# Designing a minibinder for UPF0178 protein HMPREF1015_00302

The target is the Bacillus UPF0178 protein HMPREF1015_00302.

Target sequence: MNIFVDADSCPVKKEIISLANEYDLNVFFVASYKHQPSEEIGGIWKYVDSHFQAVDLFIVNHLQKGDLLITQDIGLASLATSKGGYAFSPRGNQYSESEMAYILDIRHLQAKARRSGRFEKGARPFTDADRKQFLKKVRRFLSKYEG

Starting binder: MRELTPEEAQARRDMLRIVAEQGPKLSREIVRILLIIYFRRMLKRGLDPDMMEEILEEAERRL

The predicted pose of the binder on its target:
């Protein structure tokens, strides 16, 4: 198992490194060139162009069956699971196939766009409780992966 | 199809490029997921849902 991270919007990079060290896993942070970190975090950094779908195409081409993806983007999560991988949000929730199918339904997407014309603002700031929840849920998953 | 705005024309070019470049390499199912992800992102930017559906259908016909 390797861990892939959608790094441009991931608030739990240090927590991911901690889990990877605990389970002896490699971490690939996939980032656009415009979002290079100001401090050294660890892991293997893969930089892609900032234009459309560059991260999506990187995941499609490099993530293998049994690999884990950390992302806030349910669309990217659906690519990972379609390849036989696993996907978690930075808040520690595993993306389910039914949830992904519903969100990617064209009729649902059109109805949402017509209804609001505007999507909800970004998520609330991450707290220590959020980081602990991520560690707890992903560690629980990784423990079962070996079983 | 009505005359496309510049943003809609760019979205059409991008979706057709996905089909042309990824179609030979990836399964039809994965390419369709890539198209739907792009479609979703364009709707979140405020592009017209009806025009985006027409563009998506054109791209899917070329798979």
């Amino acid at each position: 198992m390797n861990i892939f991270v959608d790094a441009d919007s991931c608030p739990v990079k240090k927590e991911i490194i901690s889990l990877a060290n605990e389970y002896d896993l490699n971490v690939f942070f996939v980032a656009s060139y415009k979002h290079q970190p100001s401090e050294e975090i660890g892991g293997i950094w893969k930089y892609v162009d900032s234009h459309f779908q560059a991260v999506d195409l990187f995941i499609v081409n490099h993530l293998q069956k049994g690999d884990l993806l950390i992302t806030q983007d349910i669309g990217l999560a659906s690519l990972a699971t379609s390849k036989g991988g696993y996907a978690f949000s930075p808040r520690g929730n595993q993306y389910s196939e039914s949830e992904m199918a519903y969100i990617l339904d064209i009729r649902h997407l059109q109805a949402k766009a017509r209804r609001s014309g505007r999507f909800e603002k970004g998520a609330r700031p991450f707290t220590d409780a959020d980081r602990k929840q991520f560690l707890k849920k992903v560690r629980r998953f990784l423990s079962k992966y070996e079983g | 199809m009505r005359e496309l705005t510049p943003e809609e024309a760019q979205a059409r070019r991008d979706m057709l490029r996905i089909v042309a470049e990824q179609g030979p390499k990836l399964s039809r199912e994965i390419v369709r997921i890539l198209l739907i992800i792009y479609f979703r992102r364009m709707l979140k930017r405020g592009l017209d849902p009806d025009m985006m559906e027409e563009i998506l259908e054109e791209a899917e016909r070329r798979l």

All structures and binding outcomes here are computed predictions, not measurements.

## Mutant 1

What happens to binding when the binder carries Leu26Phe + Leu43Asp + Leu56Ile? It probably stays level, so the starting design remains the running best. Phe26 keeps target Val60 and adds Asn61, while Ile56 still touches target Ile106. Charged Asp43 loses leucine's hydrophobic contacts with target Leu109 and Ala113. Gains and losses may cancel.

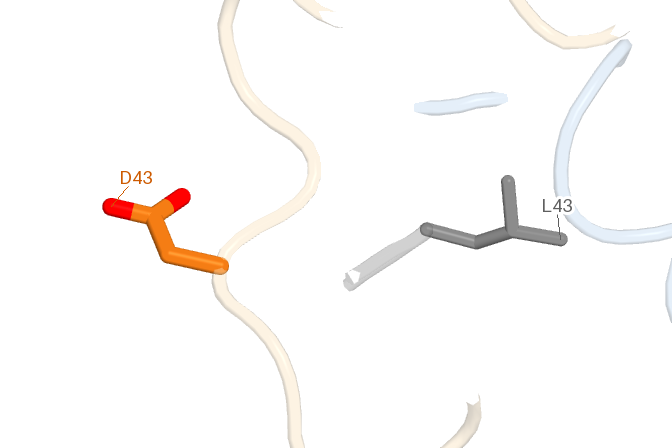
Leu43Asp, with the old side chain gray and the new orange; target residues, blue in these close-ups, are too distant to appear. In every panel, a dashed line is a polar contact in that particular model; the discussion ignores those that don't recur across predictions.

## Mutant 2

Does Ile36Leu make the binder stickier? No, it is predicted to be about equally sticky and is set aside. This helix 2 side chain trades target Leu104 for Ile106, one hydrophobic neighbour for another.

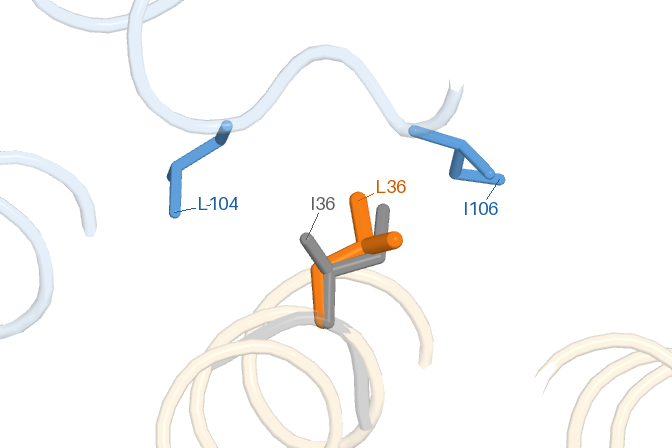
Ile36Leu beside target Leu104 and Ile106.

## Mutant 3

Is Leu26Gln + Ile30Pro favourable or unfavourable for binding? The prediction is favourable, making this the running best. In the binder's loop, Gln26 retains leucine's contact with target Val60 and adds hydrogen bonds to that residue's backbone, Asn61 and Lys83. Position 30, early in helix 2, shifts from target Val60 to Ser82 and Lys83. The hydrogen bonds plausibly help, but neither replacement is tested alone.

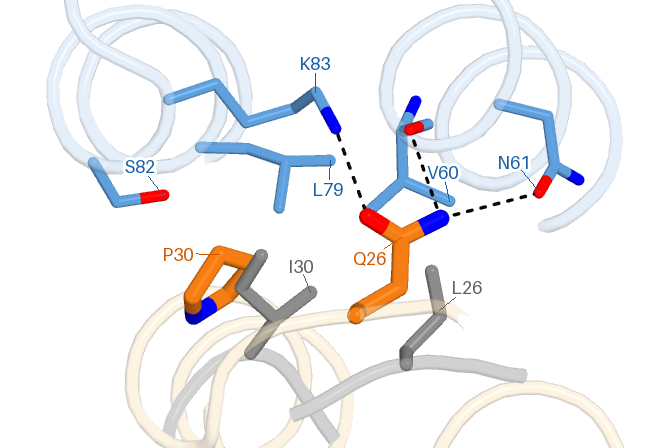
Leu26Gln + Ile30Pro with target Val60, Asn61, Ser82 and Lys83.

## Mutant 4

Would Ile18Tyr + Pro49Leu bind better or worse than the running best? Far worse, by prediction, with no reliable placement on the target. Binder Ile18 only grazes target Gln53, whereas Pro49, in helix 3, lies against target Gln110 and Arg114 and hydrogen-bonds to Gln110 through its backbone. Losing proline's rigidity may matter, though the bulky tyrosine could also be responsible.

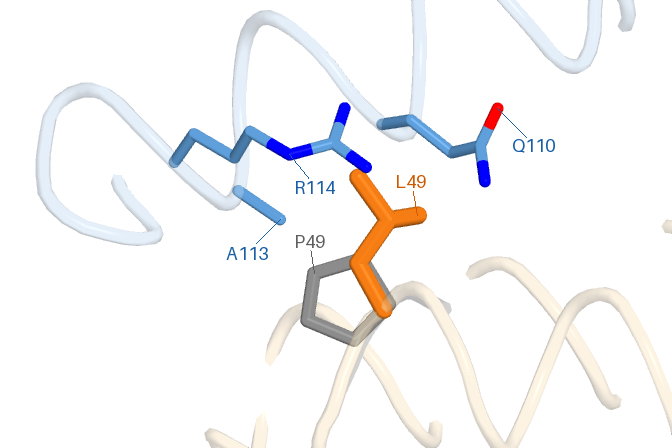
Pro49Leu, overlaid on the earlier pose, near target Gln110, Ala113 and Arg114.

## Mutant 5

How does binding respond to Glu29Ile? It probably holds steady, and Glu29 stays. Either side chain merely brushes target Ser82, so added hydrophobicity seems to have little to work with.

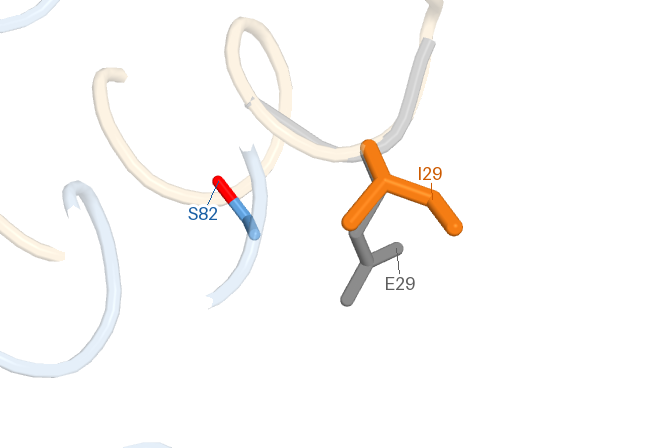
Glu29Ile near target Ser82.

## Mutant 6

Is the binder stickier with Gln22Glu + Leu34Ile + Ile37Tyr? No, it is predicted to be far less sticky and has no dependable pose. In the running best, Gln22 touches target Leu57, Leu34 nestles among target Asp56, Val60 and Leu79, and Ile37 meets target Asp56 and Gly75. New charge, altered branching or a large ring could each upset this fit.

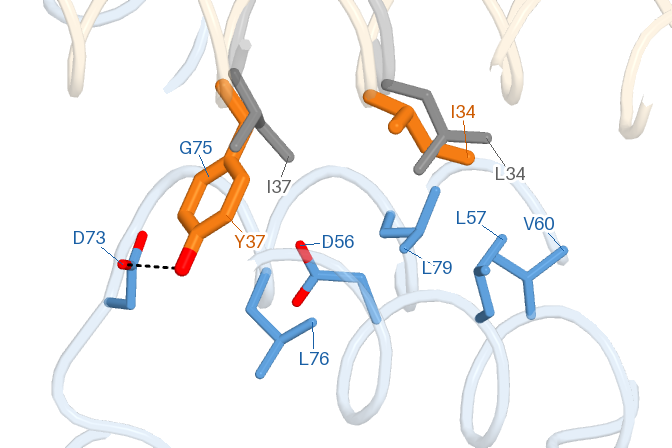
Leu34Ile + Ile37Tyr with target Asp56, Val60, Gly75 and Leu79.

## Mutant 7

Does Ile18Leu + Arg32Met help or hinder binding? Neither; it looks neutral in the prediction and is not kept. Leu18, in helix 1, reaches target Phe52, while Met32 loses arginine's faint contact with target Ile106. Both positions appear peripheral.

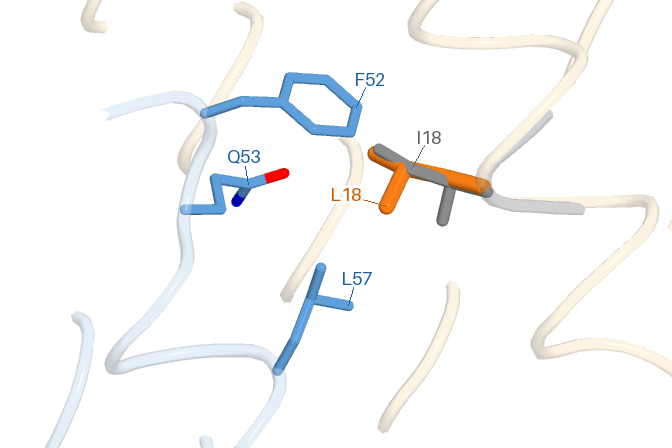
Ile18Leu near target Phe52, Gln53 and Leu57.

## Mutant 8

How would Gln26Arg compare with the running best? It is expected to bind far worse. Arginine keeps target Val60 and the hydrogen bond to Asn61, but loses the bonds to the Val60 backbone and Lys83. Binder Pro30 also leaves target Ser82 and Lys83. A long, positive side chain probably suits the lysine poorly, whereas glutamine's amide can both donate and accept hydrogen bonds.

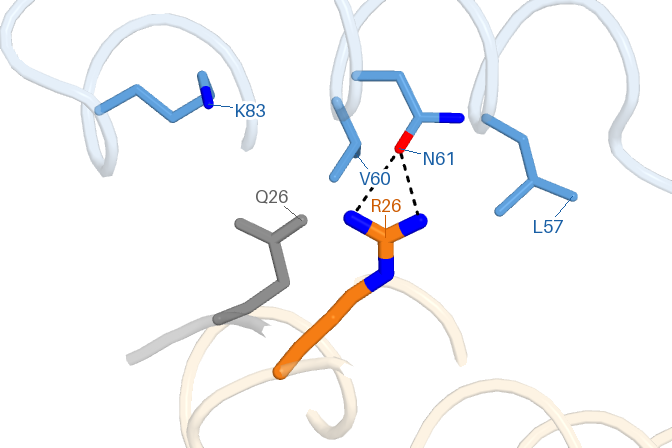
Gln26Arg with target Val60, Asn61 and Lys83.

## Mutant 9

What does Leu56Phe do to binding? Binding probably improves, and this becomes the running best. The helix 3 position still contacts target Ile106, which a broad ring may cover more fully than leucine or isoleucine. Elsewhere, binder Lys44 gains a salt bridge to target Glu120, so the benefit could be partly indirect.

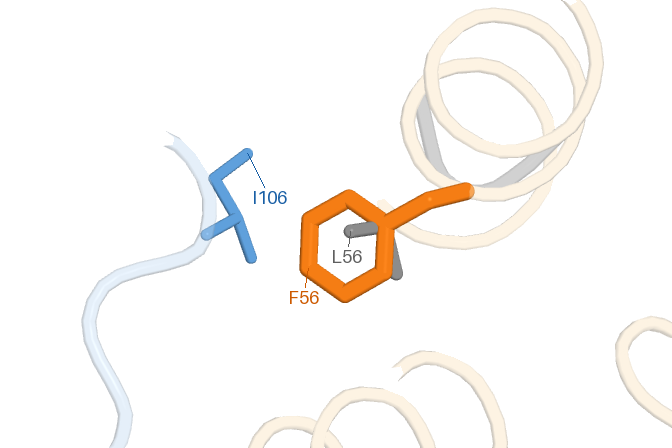
Leu56Phe beside target Ile106.

## Mutant 10

Does Gln22Tyr + Gln26Asp give a stickier binder? No, the prediction is far less sticky. Tyr22 keeps target Leu57, adds Val60 and hydrogen-bonds to Asn61. Short Asp26 forms a salt bridge with target Lys83 but gives up glutamine's links to Val60 and Asn61. Matching the lysine's charge is apparently not enough in this pairing.

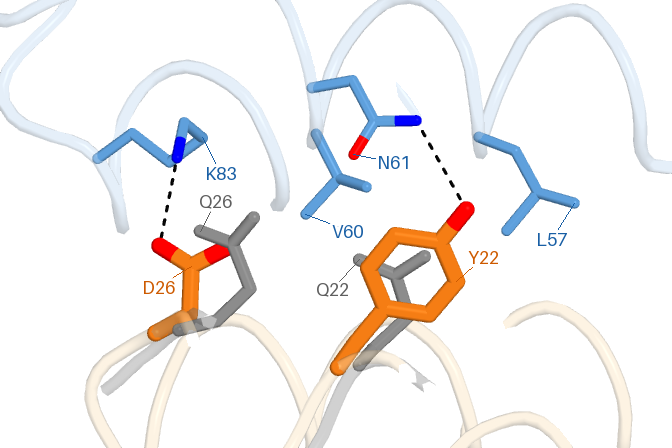
Gln22Tyr + Gln26Asp with target Leu57, Val60, Asn61 and Lys83.

## Mutant 11

Is Gln22Tyr + Ile36Tyr + Ile37Met favourable for binding? It is predicted to be strongly unfavourable. Tyr36 trades target Ile106 for Ile103 and Leu109, hydrogen-bonding to the Ile103 backbone, and Met37 adds target Leu76. Tyr22 again bonds to target Asn61, while binder Gln26 loses its own bond there. Competition for Asn61 is possible, but the otherwise richer contacts do not explain so large a drop.

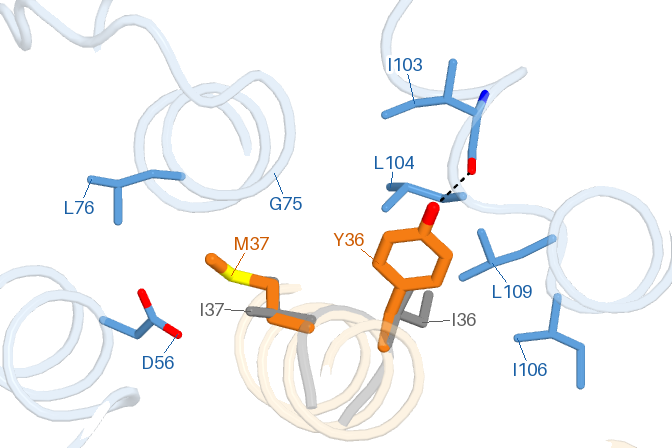
Ile36Tyr + Ile37Met with target Gly75, Leu76, Ile103, Leu104 and Leu109.

## Mutant 12

Would Leu43Phe bind better or worse than the running best? Worse, according to the prediction. Near the end of helix 2, the ring keeps target Leu109 and Ala113 but exchanges Phe119 for Gln110. Binder Lys44 also loses its salt bridge to target Glu120. The extra bulk may disturb the local fit.

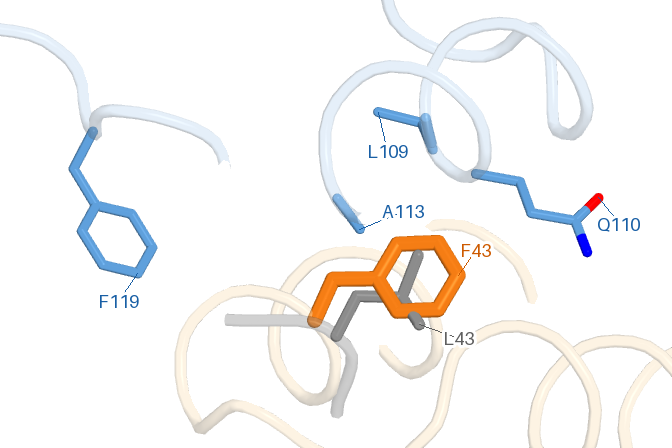
Leu43Phe among target Leu109, Gln110, Ala113 and Phe119.

## Mutant 13

What happens to binding with Ile37Leu + Phe39Ile + Glu53His? It probably improves, and all three join the running best. Leu37 keeps target Gly75 but drops Asp56. Smaller Ile39 keeps target Ile106 but releases Leu109 and Gln110. His53 preserves glutamate's hydrogen bond to target Gln110 and adds contact with Ile106. Trimming position 39 may make room for histidine, though the credit cannot be divided.

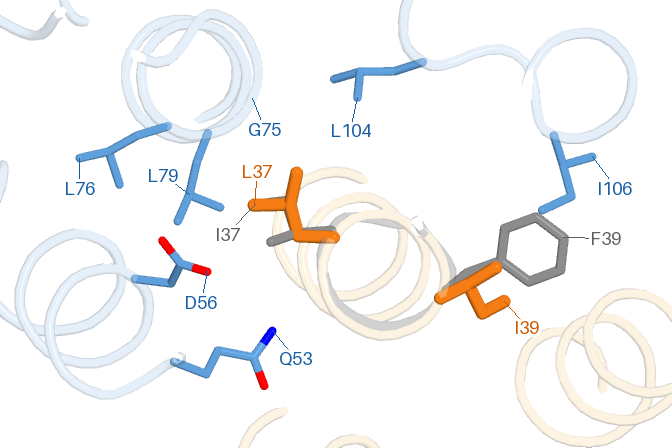
Ile37Leu + Phe39Ile with target Asp56, Gly75 and Ile106.

## Mutant 14

Does Gln26Ser + Leu34Gly make the binder stickier? No, it is modelled as far less sticky, without a trustworthy pose. Serine is probably too short for glutamine's hydrogen-bond network. Glycine removes the side chain lying against target Asp56, Leu57, Val60 and Leu79, and may loosen helix 2.

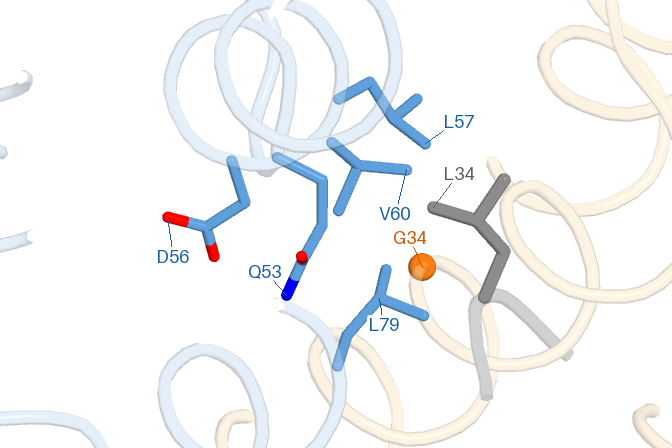
Leu34Gly with target Asp56, Leu57, Val60 and Leu79.

## Mutant 15

Is Glu29Asp + Pro30Lys favourable or unfavourable? It is computed to be strongly unfavourable. Asp29 loses a marginal contact with target Ser82, and Lys30 swaps that serine for target Val60 while staying beside Lys83. Binder Gln26 loses its hydrogen bonds to target Val60 and Lys83. Charge repulsion or crowding may disrupt this corner, despite binder Arg41 gaining salt bridges to target Asp56 and Asp73.

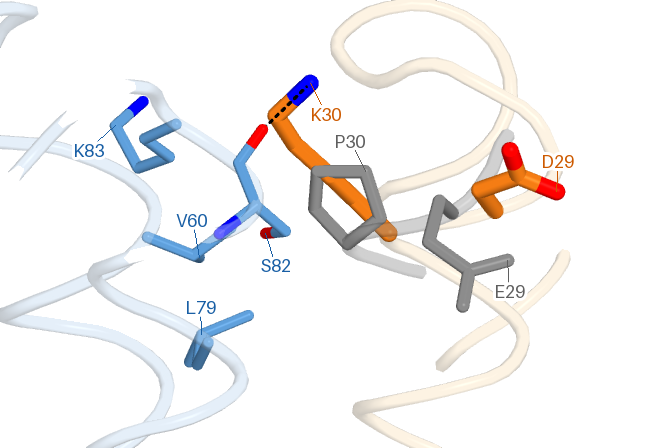
Glu29Asp + Pro30Lys with target Val60, Ser82 and Lys83.

## Mutant 16

How would Arg41Tyr + Met42Leu + Leu43Ala fare against the running best? It is expected to bind worse. Tyr41 keeps arginine's contact with target Phe52, but Leu42 loses methionine's. Ala43 leaves target Leu109 and scarcely reaches Ala113. Reduced hydrophobic coverage is plausible as a cause, although Mutant 1 tolerates losing the position 43 contacts amid different replacements.

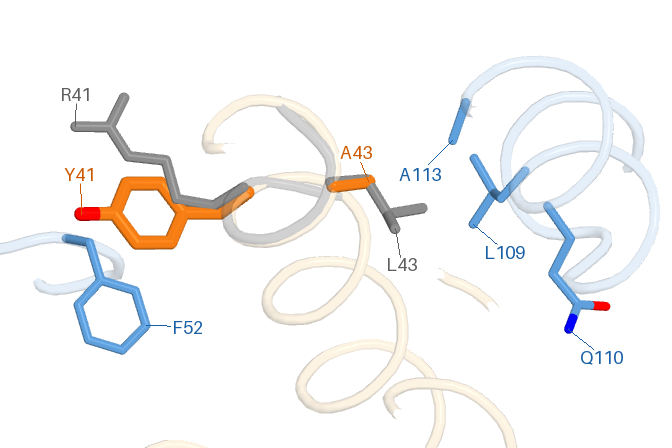
Arg41Tyr + Leu43Ala with target Phe52, Leu109 and Ala113.

## What this target wants

The best design carries Leu26Gln + Ile30Pro + Ile37Leu + Phe39Ile + Glu53His + Leu56Phe and is predicted to bind far better than the start.

Final binder: MRELTPEEAQARRDMLRIVAEQGPKQSREPVRILLILYIRRMLKRGLDPDMMHEIFEEAERRL

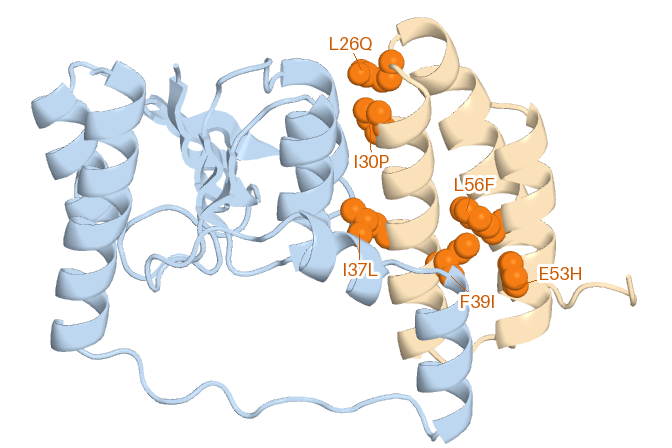
The final complex, with the target pale blue, the binder pale orange and replaced side chains as orange spheres.

The predictions favor glutamine at binder position 26, linking target Val60, Asn61 and Lys83, with Pro30 alongside. Helix 2 supplies mostly hydrophobic contacts: Ile33 and Leu34 on target Leu79, Leu37 on Gly75, Tyr38 and Met42 on Phe52, and Leu43 on Leu109 and Ala113. Binder Arg40 pairs with target Asp73.

Around target Ile106, the predictions favor binder Ile39, His53 and aromatic Phe56. Binder His53 and Pro49 hydrogen-bond to target Gln110, and binder Asp50 pairs with target Arg114.

They disfavor arginine at binder position 26 and phenylalanine at 43. Judging only from combined replacements, they also argue against short side chains at 26, lysine at 30, tyrosine at 22, and disturbing Leu34 or Pro49.